Designing a minibinder against MraZ

The target is the transcriptional regulator MraZ from an unclassified Spirochaetota bacterium, or possibly one domain of it: MFIGEYRHTLDEKGRIAIPAKLRYSKIGEEEFWVATKGFDRCLFLYPRNEWNSIVEKLNHRLSFTKKEDRSFLRMFVSPANEQSVDKQGRIALSQSLREYAGIKKEVVILGAINRIEIWSEENWSFYKEENEKSFDALGERIADLDL

The starting design is a 70-residue minibinder: NDEAIAEALQRRAFAAMFILLLLDDEEEEEEEEENGEVKDELLELFRYYFSLYLKVEKKMKKKKKKKKKQ

A model of the two together, with the target as the first chain:
């Protein structure tokens, strides 16, 4: 189970450190990880076995005769890239994935239960600001109900 | 505008997909008939919103091409 928020930087070779608290599972250290496009402008990072489970479920549920299913696979599975963790706990991110997520140097790394999310600092700040606006609007509606 | 609409449709489509994948984790346990019906409904919901998303994306690409030619 992945939890927590961490800050790191991308190195000159396009690698980031996976926080030590996130690299370990019940059966030991995770050596292989799969990165792909997230549903927002971020990256999803899965341990290899979790990724294989996701692909199995998609293969079972989706039909190649449906345009929507093929398009989703091209968005989510086709750009997926498996990388091993080096001795310093880093993985490489492909240039195309970095461009999709706007990752240049500063990154925010999030535990998200069954995956890790990798955000540019800029995109994470924007996402948080938008959520604060939505939360403020909800608070105003609650205040209107509170007599 | 078309961009806000596309984002909302994509989020709804992907939410349905994520819930479906979470329910499939429960298939290692005995699956109930009602869970199978929910999974089918989630898949159809994903296809519905994702098809609308694709149409809006195509519309935005056409507008972008017309602007460049003008």
């Amino acid at each position: 189970m992945f939890i927590g928020e961490y800050r790191h930087t991308l190195d000159e070779k396009g690698r980031i450190a996976i926080p030590a608290k996130l690299r370990y599972s019940k059966i030991g250290e995770e050596e292989f990880w799969v990165a792909t496009k997230g549903f927002d402008r971020c990256l999803f990072l899965y341990p290899r076995n979790e990724w294989n489970s996701i692909v199995e479920k998609l293969n079972h549920r989706l039909s190649f005769t449906k345009k929507e299913d093929r398009s989703f696979l091209r968005m989510f599975v086709s750009p997926a890239n498996e990388q091993s963790v080096d001795k310093q706990g880093r993985i490489a991110l492909s240039q195309s994935l970095r461009e999709y997520a706007g990752i240049k140097k500063e990154v925010v790394i999030l535990g998200a239960i069954n995956r890790i999310e990798i955000w540019s600092e800029e995109n994470w700040s924007f996402y948080k600001e938008e959520n604060e606006k939505s939360f403020d609007a909800l608070g105003e509606r609650i205040a209107d109900l509170d007599l | 505008n078309d961009e806000a609409i596309a984002e909302a449709l994509q989020r709804r489509a992907f939410a349905a997909m994520f819930i479906l994948l979470l329910l499939d984790d429960e298939e290692e346990e005995e699956e109930e008939e009602e869970n199978g019906e929910v999974k089918d409904e989630l898949l159809e919901l994903f296809r519905y919103y994702f098809s609308l998303y694709l149409k809006v994306e195509k519309k935005m690409k056409k507008k972008k091409k017309k602007k460049k030619k003008q």

The binder meets the target with two helices. The site has a nonpolar patch, including the target's Phe39, Leu58, Phe72 and Met75, bordered by charged residues such as Lys57, Arg61, Glu68, Asp69 and Arg115. All structures and binding outcomes here come from computer modelling, with nothing measured in the laboratory.

Each variant changes the binder of the best design so far and is compared with that design. Its changes are kept only if it comes out ahead.

Does Leu54Glu, in the second helix, give the binder better affinity than the starting design has?

Prediction: No, poorer affinity. Leu54 rests against the target's Ser71, and with glutamate the binder cannot be placed reliably. Trading a nonpolar contact for a negative charge near the target's Glu68 may be the cause.

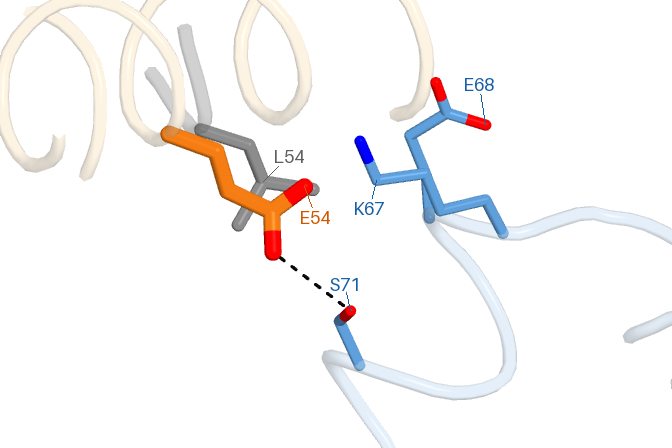
Leu54Glu beside target Lys67, Glu68 and Ser71, with the old side chain gray, the new one orange and target residues blue. The close-ups each come from a single predicted structure, whose polar contacts are dashed; the text counts only contacts that most of the models share.

Are Phe14Met and Phe18Trp in the first helix, with Leu43Asp in the second, an upgrade for binding?

Prediction: No, a downgrade. Phe14 lies against the target's Phe39, Phe72 and Met75, Phe18 against Phe39, Phe44 and Arg115, and Leu43 grazes Arg61 and Leu62. The variant's position is uncertain. Reshaping both aromatic contacts may spoil the fit, though no single change can be blamed.

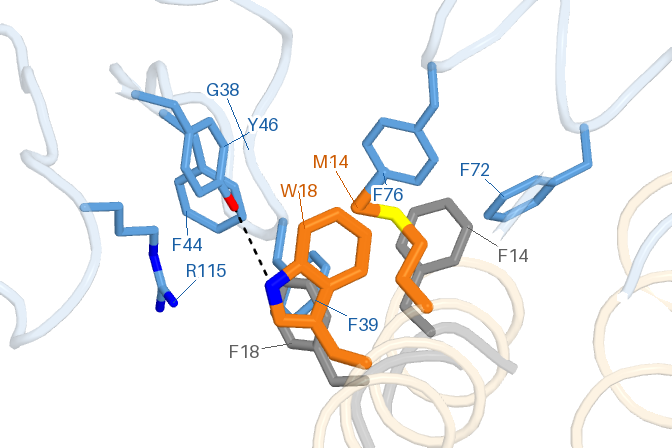
Phe18Trp and Phe14Met with target Phe39, Phe44, Phe72 and Arg115.

Are Gln10Lys and Asp24Trp, both in the first helix, worth making?

Prediction: Probably, yes; binding is expected to improve. Position 10 hardly meets the target either way. Asp24 forms a salt bridge with the target's Arg61, whereas tryptophan lies against both Lys57 and Arg61. A broad ring suits these long, positively charged side chains, which may outweigh losing the bridge and some neighbouring packing. Both changes are kept.

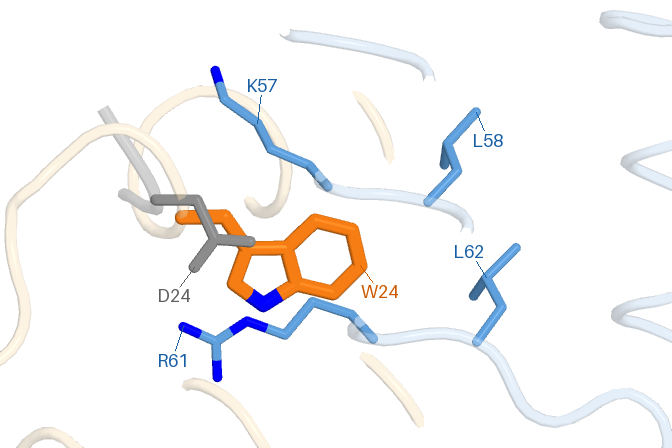
Asp24Trp with target Lys57, Leu58, Arg61 and Leu62.

Do Glu7Met in the first helix and Phe46Met in the second give better affinity than the best design so far has?

Prediction: No, much poorer affinity. Glu7 sits near the target's like-charged Asp40, and Phe46 presses against its Phe72. No dependable binding arrangement emerges for the variant. Removing the repulsion ought to help, so the lost ring is the likelier culprit.

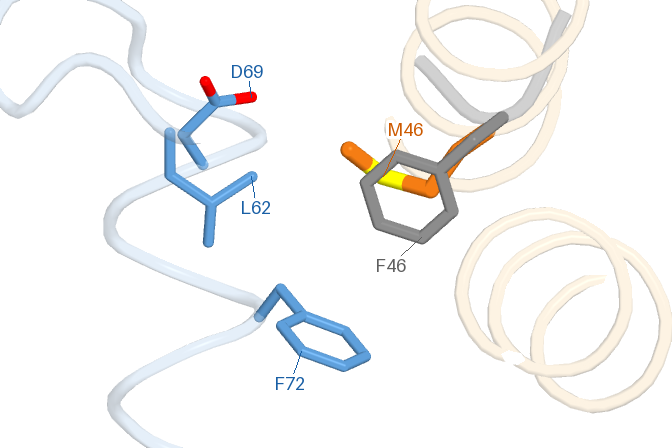
Phe46Met with target Leu62, Asp69 and Phe72.

Is Met17Val in the first helix, paired with Arg47His in the second, an upgrade?

Prediction: No, a large downgrade. Met17 reaches the target's Phe39 and Phe72, while Arg47 lies along Lys66 and Glu68 and forms a salt bridge with Asp69. The model cannot settle where this variant sits. Both replacements are shorter and histidine is mostly uncharged, so either could fail to maintain those contacts.

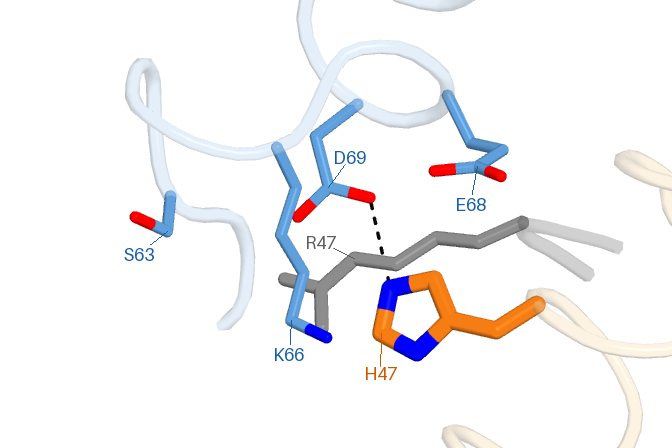
Arg47His with target Ser63, Lys66, Glu68 and Asp69.

Would Ala15Ile, in the first helix, be worthwhile?

Prediction: Probably not; binding is expected to fall. Neither residue touches the target consistently, so the contacts offer no explanation. Branched isoleucine may suit the binder's own helix less well than alanine.

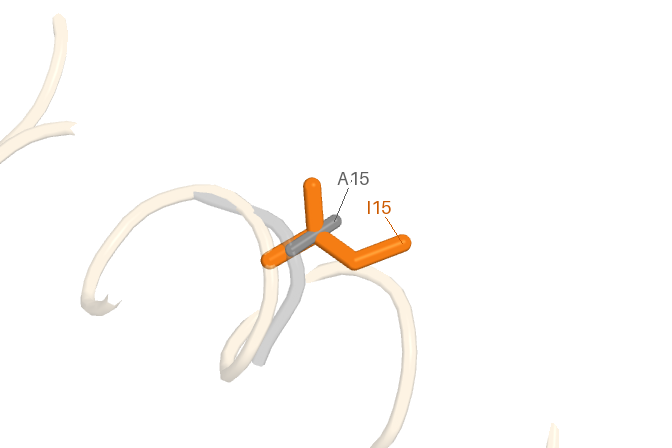
Ala15Ile, with no target residue near enough to draw.

Do Phe18Leu, Leu21Lys and Asp25Glu, along the first helix, improve affinity?

Prediction: No, affinity is far poorer. Phe18 contacts the target's Phe39 and Arg115, Leu21 contacts Leu58, and Asp25 pairs with Lys57. The variant has no trustworthy placement. Putting a charged lysine against nonpolar Leu58 is one plausible cause among the three changes.

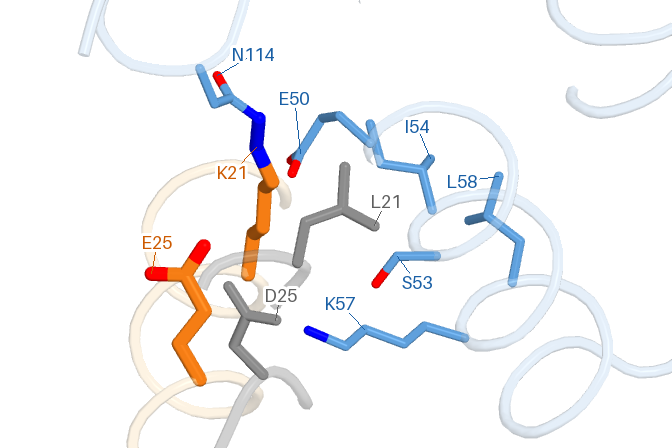
Leu21Lys and Asp25Glu with target Glu50, Ile54, Lys57 and Leu58.

Is Leu54Lys an upgrade over the best design so far?

Prediction: No, a steep downgrade. Lysine only brushes the target's Ser71, where leucine sits snugly, and the binder's Phe50 loses contact with the target's Met75. Since glutamate also fares poorly here, the position seems to need nonpolar packing more than either charge.

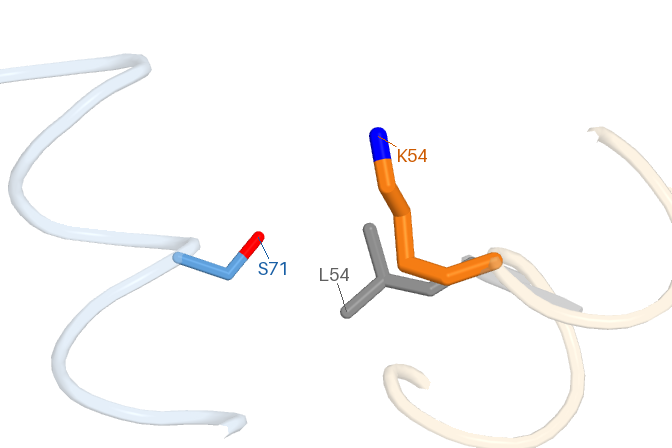
Leu54Lys beside target Ser71.

What about Phe14Pro with Leu54Arg: are they worth it?

Prediction: Probably not; a large loss of binding is expected. The binder adopts a different pose. Pro14 keeps the target's Phe39 but loses Phe72 and Met75, and Arg54 scarcely reaches Ser71. Proline lacks the aromatic ring and can distort a helix, while arginine is another charge at position 54, so both may contribute.

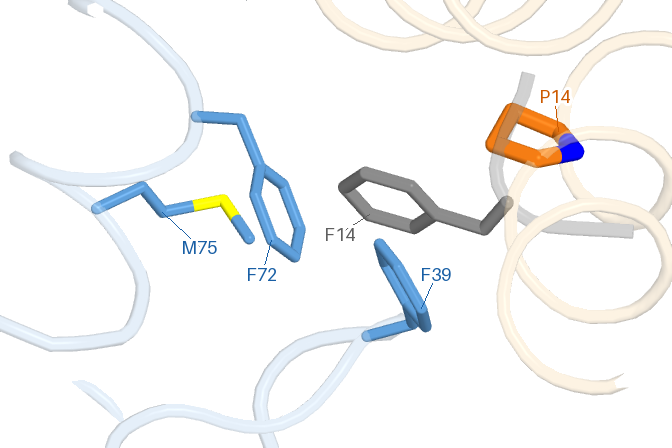
Phe14Pro with target Phe39, Phe72 and Met75.

Do Phe14Tyr, Leu21Val and Arg47Pro give the binder better affinity?

Prediction: No, poorer affinity. The binder docks differently. Tyr14 leaves the Phe39 patch, hydrogen-bonding to the target's Trp51 and touching Val55. Val21 meets Phe64 and Arg70 instead of Leu58, and Pro47 merely grazes Asn59, with no bridge to Asp69. The new contacts apparently do not make up for the old ones.

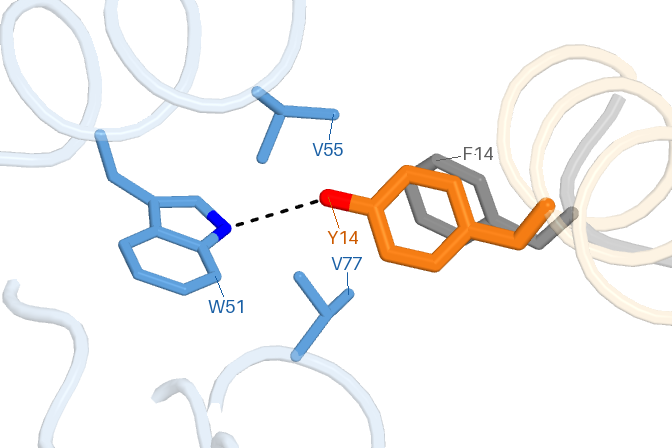
Phe14Tyr with target Trp51, Val55 and Val77, the old binder laid onto the new pose.

Are Lys10Leu, Phe14Lys and Met17Pro, all in the first helix, an upgrade?

Prediction: No, a major downgrade. Lys10 is peripheral, but Phe14 and Met17 both cover the target's Phe39 and Phe72. The modelled complex becomes unreliable, plausibly because a charge and a mid-helix proline replace two nonpolar contacts.

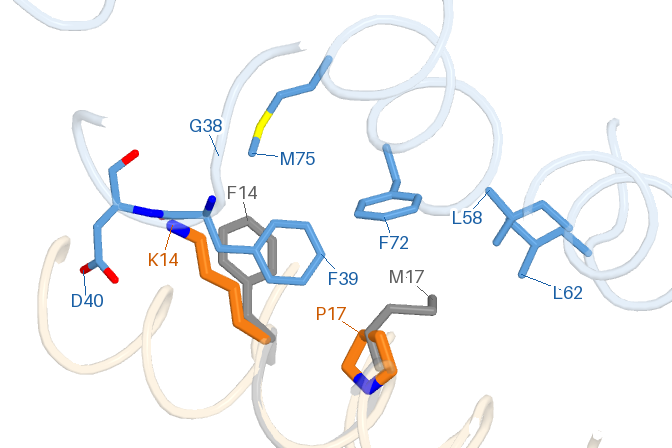
Phe14Lys and Met17Pro with target Phe39, Phe72 and Met75, the variant laid onto the earlier design's pose.

Is Arg47Ser worth making on its own?

Prediction: Probably not; binding is expected to drop sharply. Arginine runs along the target's Lys66 and Glu68 and pairs with Asp69. With serine, the binder finds no convincing position. This single change suggests that arginine's reach and charge matter, despite the nearby positive Lys66, and fits the histidine and proline variants too.

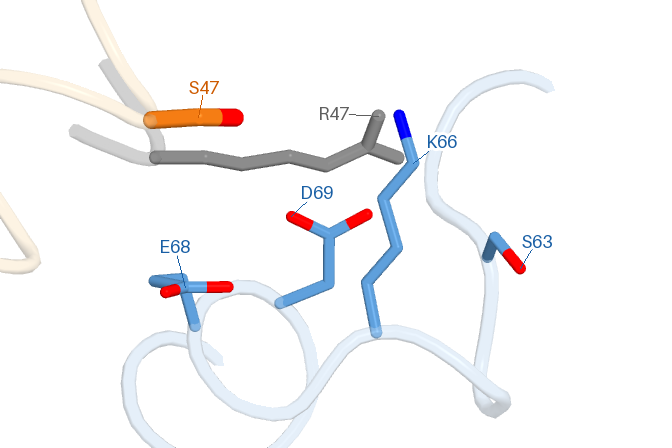
Arg47Ser with target Ser63, Lys66, Glu68 and Asp69.

Do Lys10Gln and Trp24Asp, with Lys55Glu in the second helix, raise affinity?

Prediction: No, they lower it. Asp24 regains its salt bridge to the target's Arg61, and the binder's Lys39 again touches that arginine, but the ring is gone. Positions 10 and 55 make little or no contact, which points to tryptophan as the useful residue without isolating it.

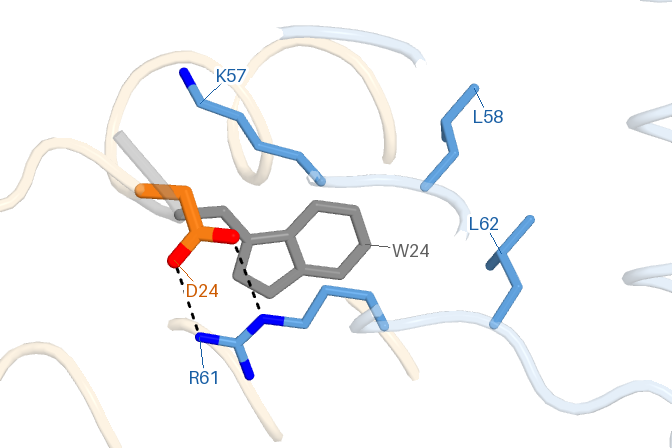
Trp24Asp with target Lys57, Leu58, Arg61 and Leu62.

Is Ala4Gln, near the start of the first helix, an upgrade?

Prediction: No, a sideways move. Neither side chain has a lasting contact with the target, consistent with little effect. Ala4 stays.

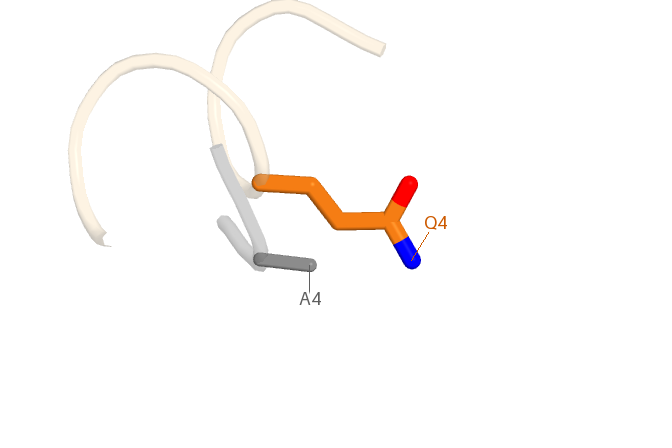
Ala4Gln, with no target residue within drawing range.

Are Lys10Pro and the second-helix change Phe50Tyr worthwhile?

Prediction: Not for binding; little change is expected. Pro10 makes no steady contact. Tyr50 keeps the target's Ser71 and Phe72 and adds hydrogen bonds to Ser71's side chain and backbone, but gives up Glu68 and Met75. The pose shifts, bringing the binder's Ala4 and Ile5 against the target while contacts with Lys57 and one with Phe72 disappear. Gains and losses may cancel, and neither change is kept.

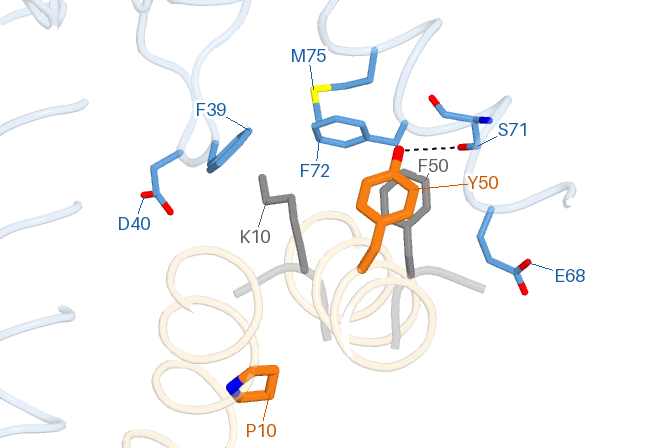
Phe50Tyr and Lys10Pro with target Phe39, Glu68, Ser71, Phe72 and Met75.

Do Arg11Gln and Phe18Asn in the first helix, with Glu28Gly in the following loop, give better affinity?

Prediction: Yes, better affinity. Gln11 gives up arginine's salt bridge to the target's Asp40, and position 28 stays clear of the target. Asn18 still touches Phe39 and now hydrogen-bonds to Arg115, a good partner for an amide oxygen.

The pose shifts, so that the binder's Leu21, Trp24 and Asp40 gain contacts with the target's Phe39, Leu58 and Arg61 respectively. Meanwhile the binder's Asp25 loses its bridge to Lys57, and its Phe50 leaves Met75. The gain may reflect this overall refitting, and all three changes carry forward.

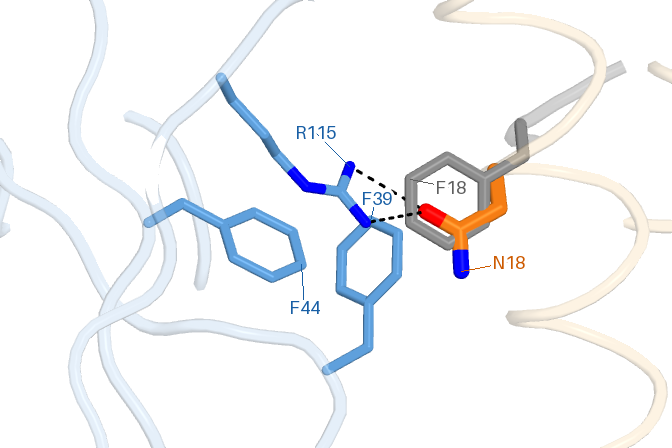
Phe18Asn with target Phe39, Phe44 and Arg115.

Are Asn18Phe, Trp24Asp and the second-helix change Ser51Gly an upgrade?

Prediction: No, a downgrade. Phe18 cannot hydrogen-bond to the target's Arg115 and hardly touches it. Asp24 restores the Arg61 bridge but loses Leu58, and Gly51 has little of serine's contact with Glu68. As the pose shifts, the binder's Met17 and Leu21 also leave the target's Phe39. Any of these losses could contribute.

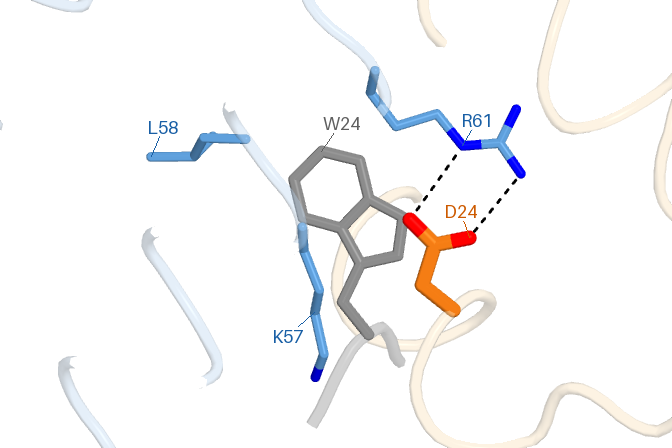
Trp24Asp with target Lys57, Leu58 and Arg61.

Is Asn18Trp, with Asp40Trp in the second helix, worth trying?

Prediction: Probably not; binding is expected to fall a long way. Asn18 hydrogen-bonds to the target's Arg115, and the binder's Asp40 pairs with the target's Arg61. With two tryptophans, no reliable pose is found, perhaps because bulky rings displace those polar links.

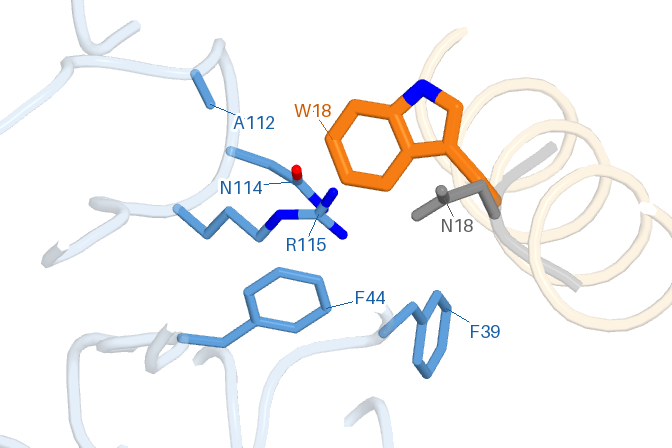
Asn18Trp with target Phe39, Asn114 and Arg115, the variant laid onto the earlier design's pose.

Does Asp25Tyr, in the first helix, give better affinity than the best design so far has?

Prediction: Yes, better affinity. Asp25 now sits against the target's like-charged Glu50. Tyrosine removes that repulsion, lies against Glu50, Ile113 and Asn114, and hydrogen-bonds to the backbone of Met1. The binder's Leu21 also gains the target's Ile54, and its Trp24 adds a backbone hydrogen bond to Lys57. An uncharged ring with a polar tip seems to suit this spot, and the change is kept.

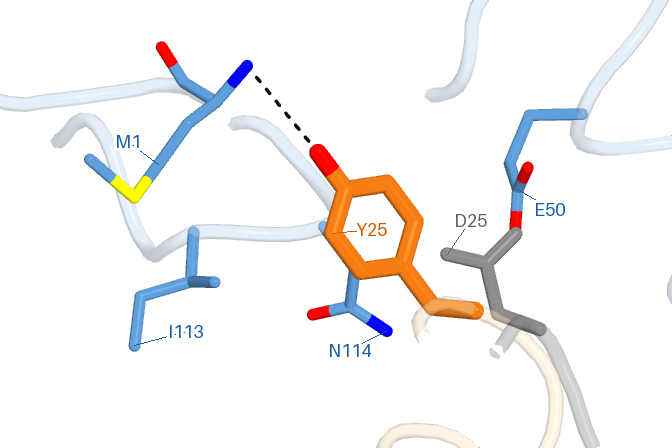
Asp25Tyr with target Met1, Glu50, Ile113 and Asn114.

That variant is the best design overall. It carries Gln10Lys, Arg11Gln, Phe18Asn, Asp24Trp, Asp25Tyr and Glu28Gly, has a confidently modelled interface, and is predicted to bind far better than the starting design.

Its sequence is: NDEAIAEALKQRAFAAMNILLLLWYEEGEEEEEENGEVKDELLELFRYYFSLYLKVEKKMKKKKKKKKKQ

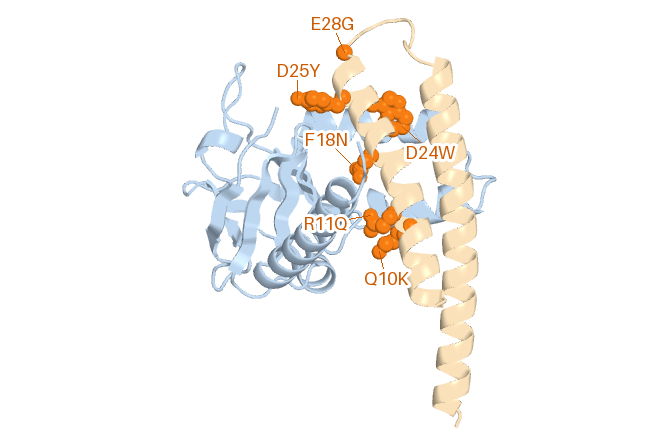
The final complex, with the target pale blue, the binder pale orange and side chains that differ from the start as orange spheres.

What, then, does this target want? The predictions favor a nonpolar core, with the binder's Phe14, Met17, Leu21, Phe46 and Phe50 covering the target's Phe39 and Phe72. Tyrosine at 50 appears tolerated. Around that core, they favor tryptophan at 24 against the target's Lys57 and Leu58, tyrosine at 25 beside Glu50, asparagine at 18 facing Arg115, arginine at 47 reaching Asp69, and leucine at 54 against Ser71. The evidence is most direct for positions 25, 47 and 54, each changed alone; the rest comes from combined changes.

The predictions disfavor charges at 54 or within the core, prolines at core positions, a short side chain at 47, isoleucine at 15, and an acid facing the target's Glu50. A salt bridge is not automatically worth keeping: the one from Arg47 appears important, while those from Arg11 and Asp24 are given up in variants predicted to bind better.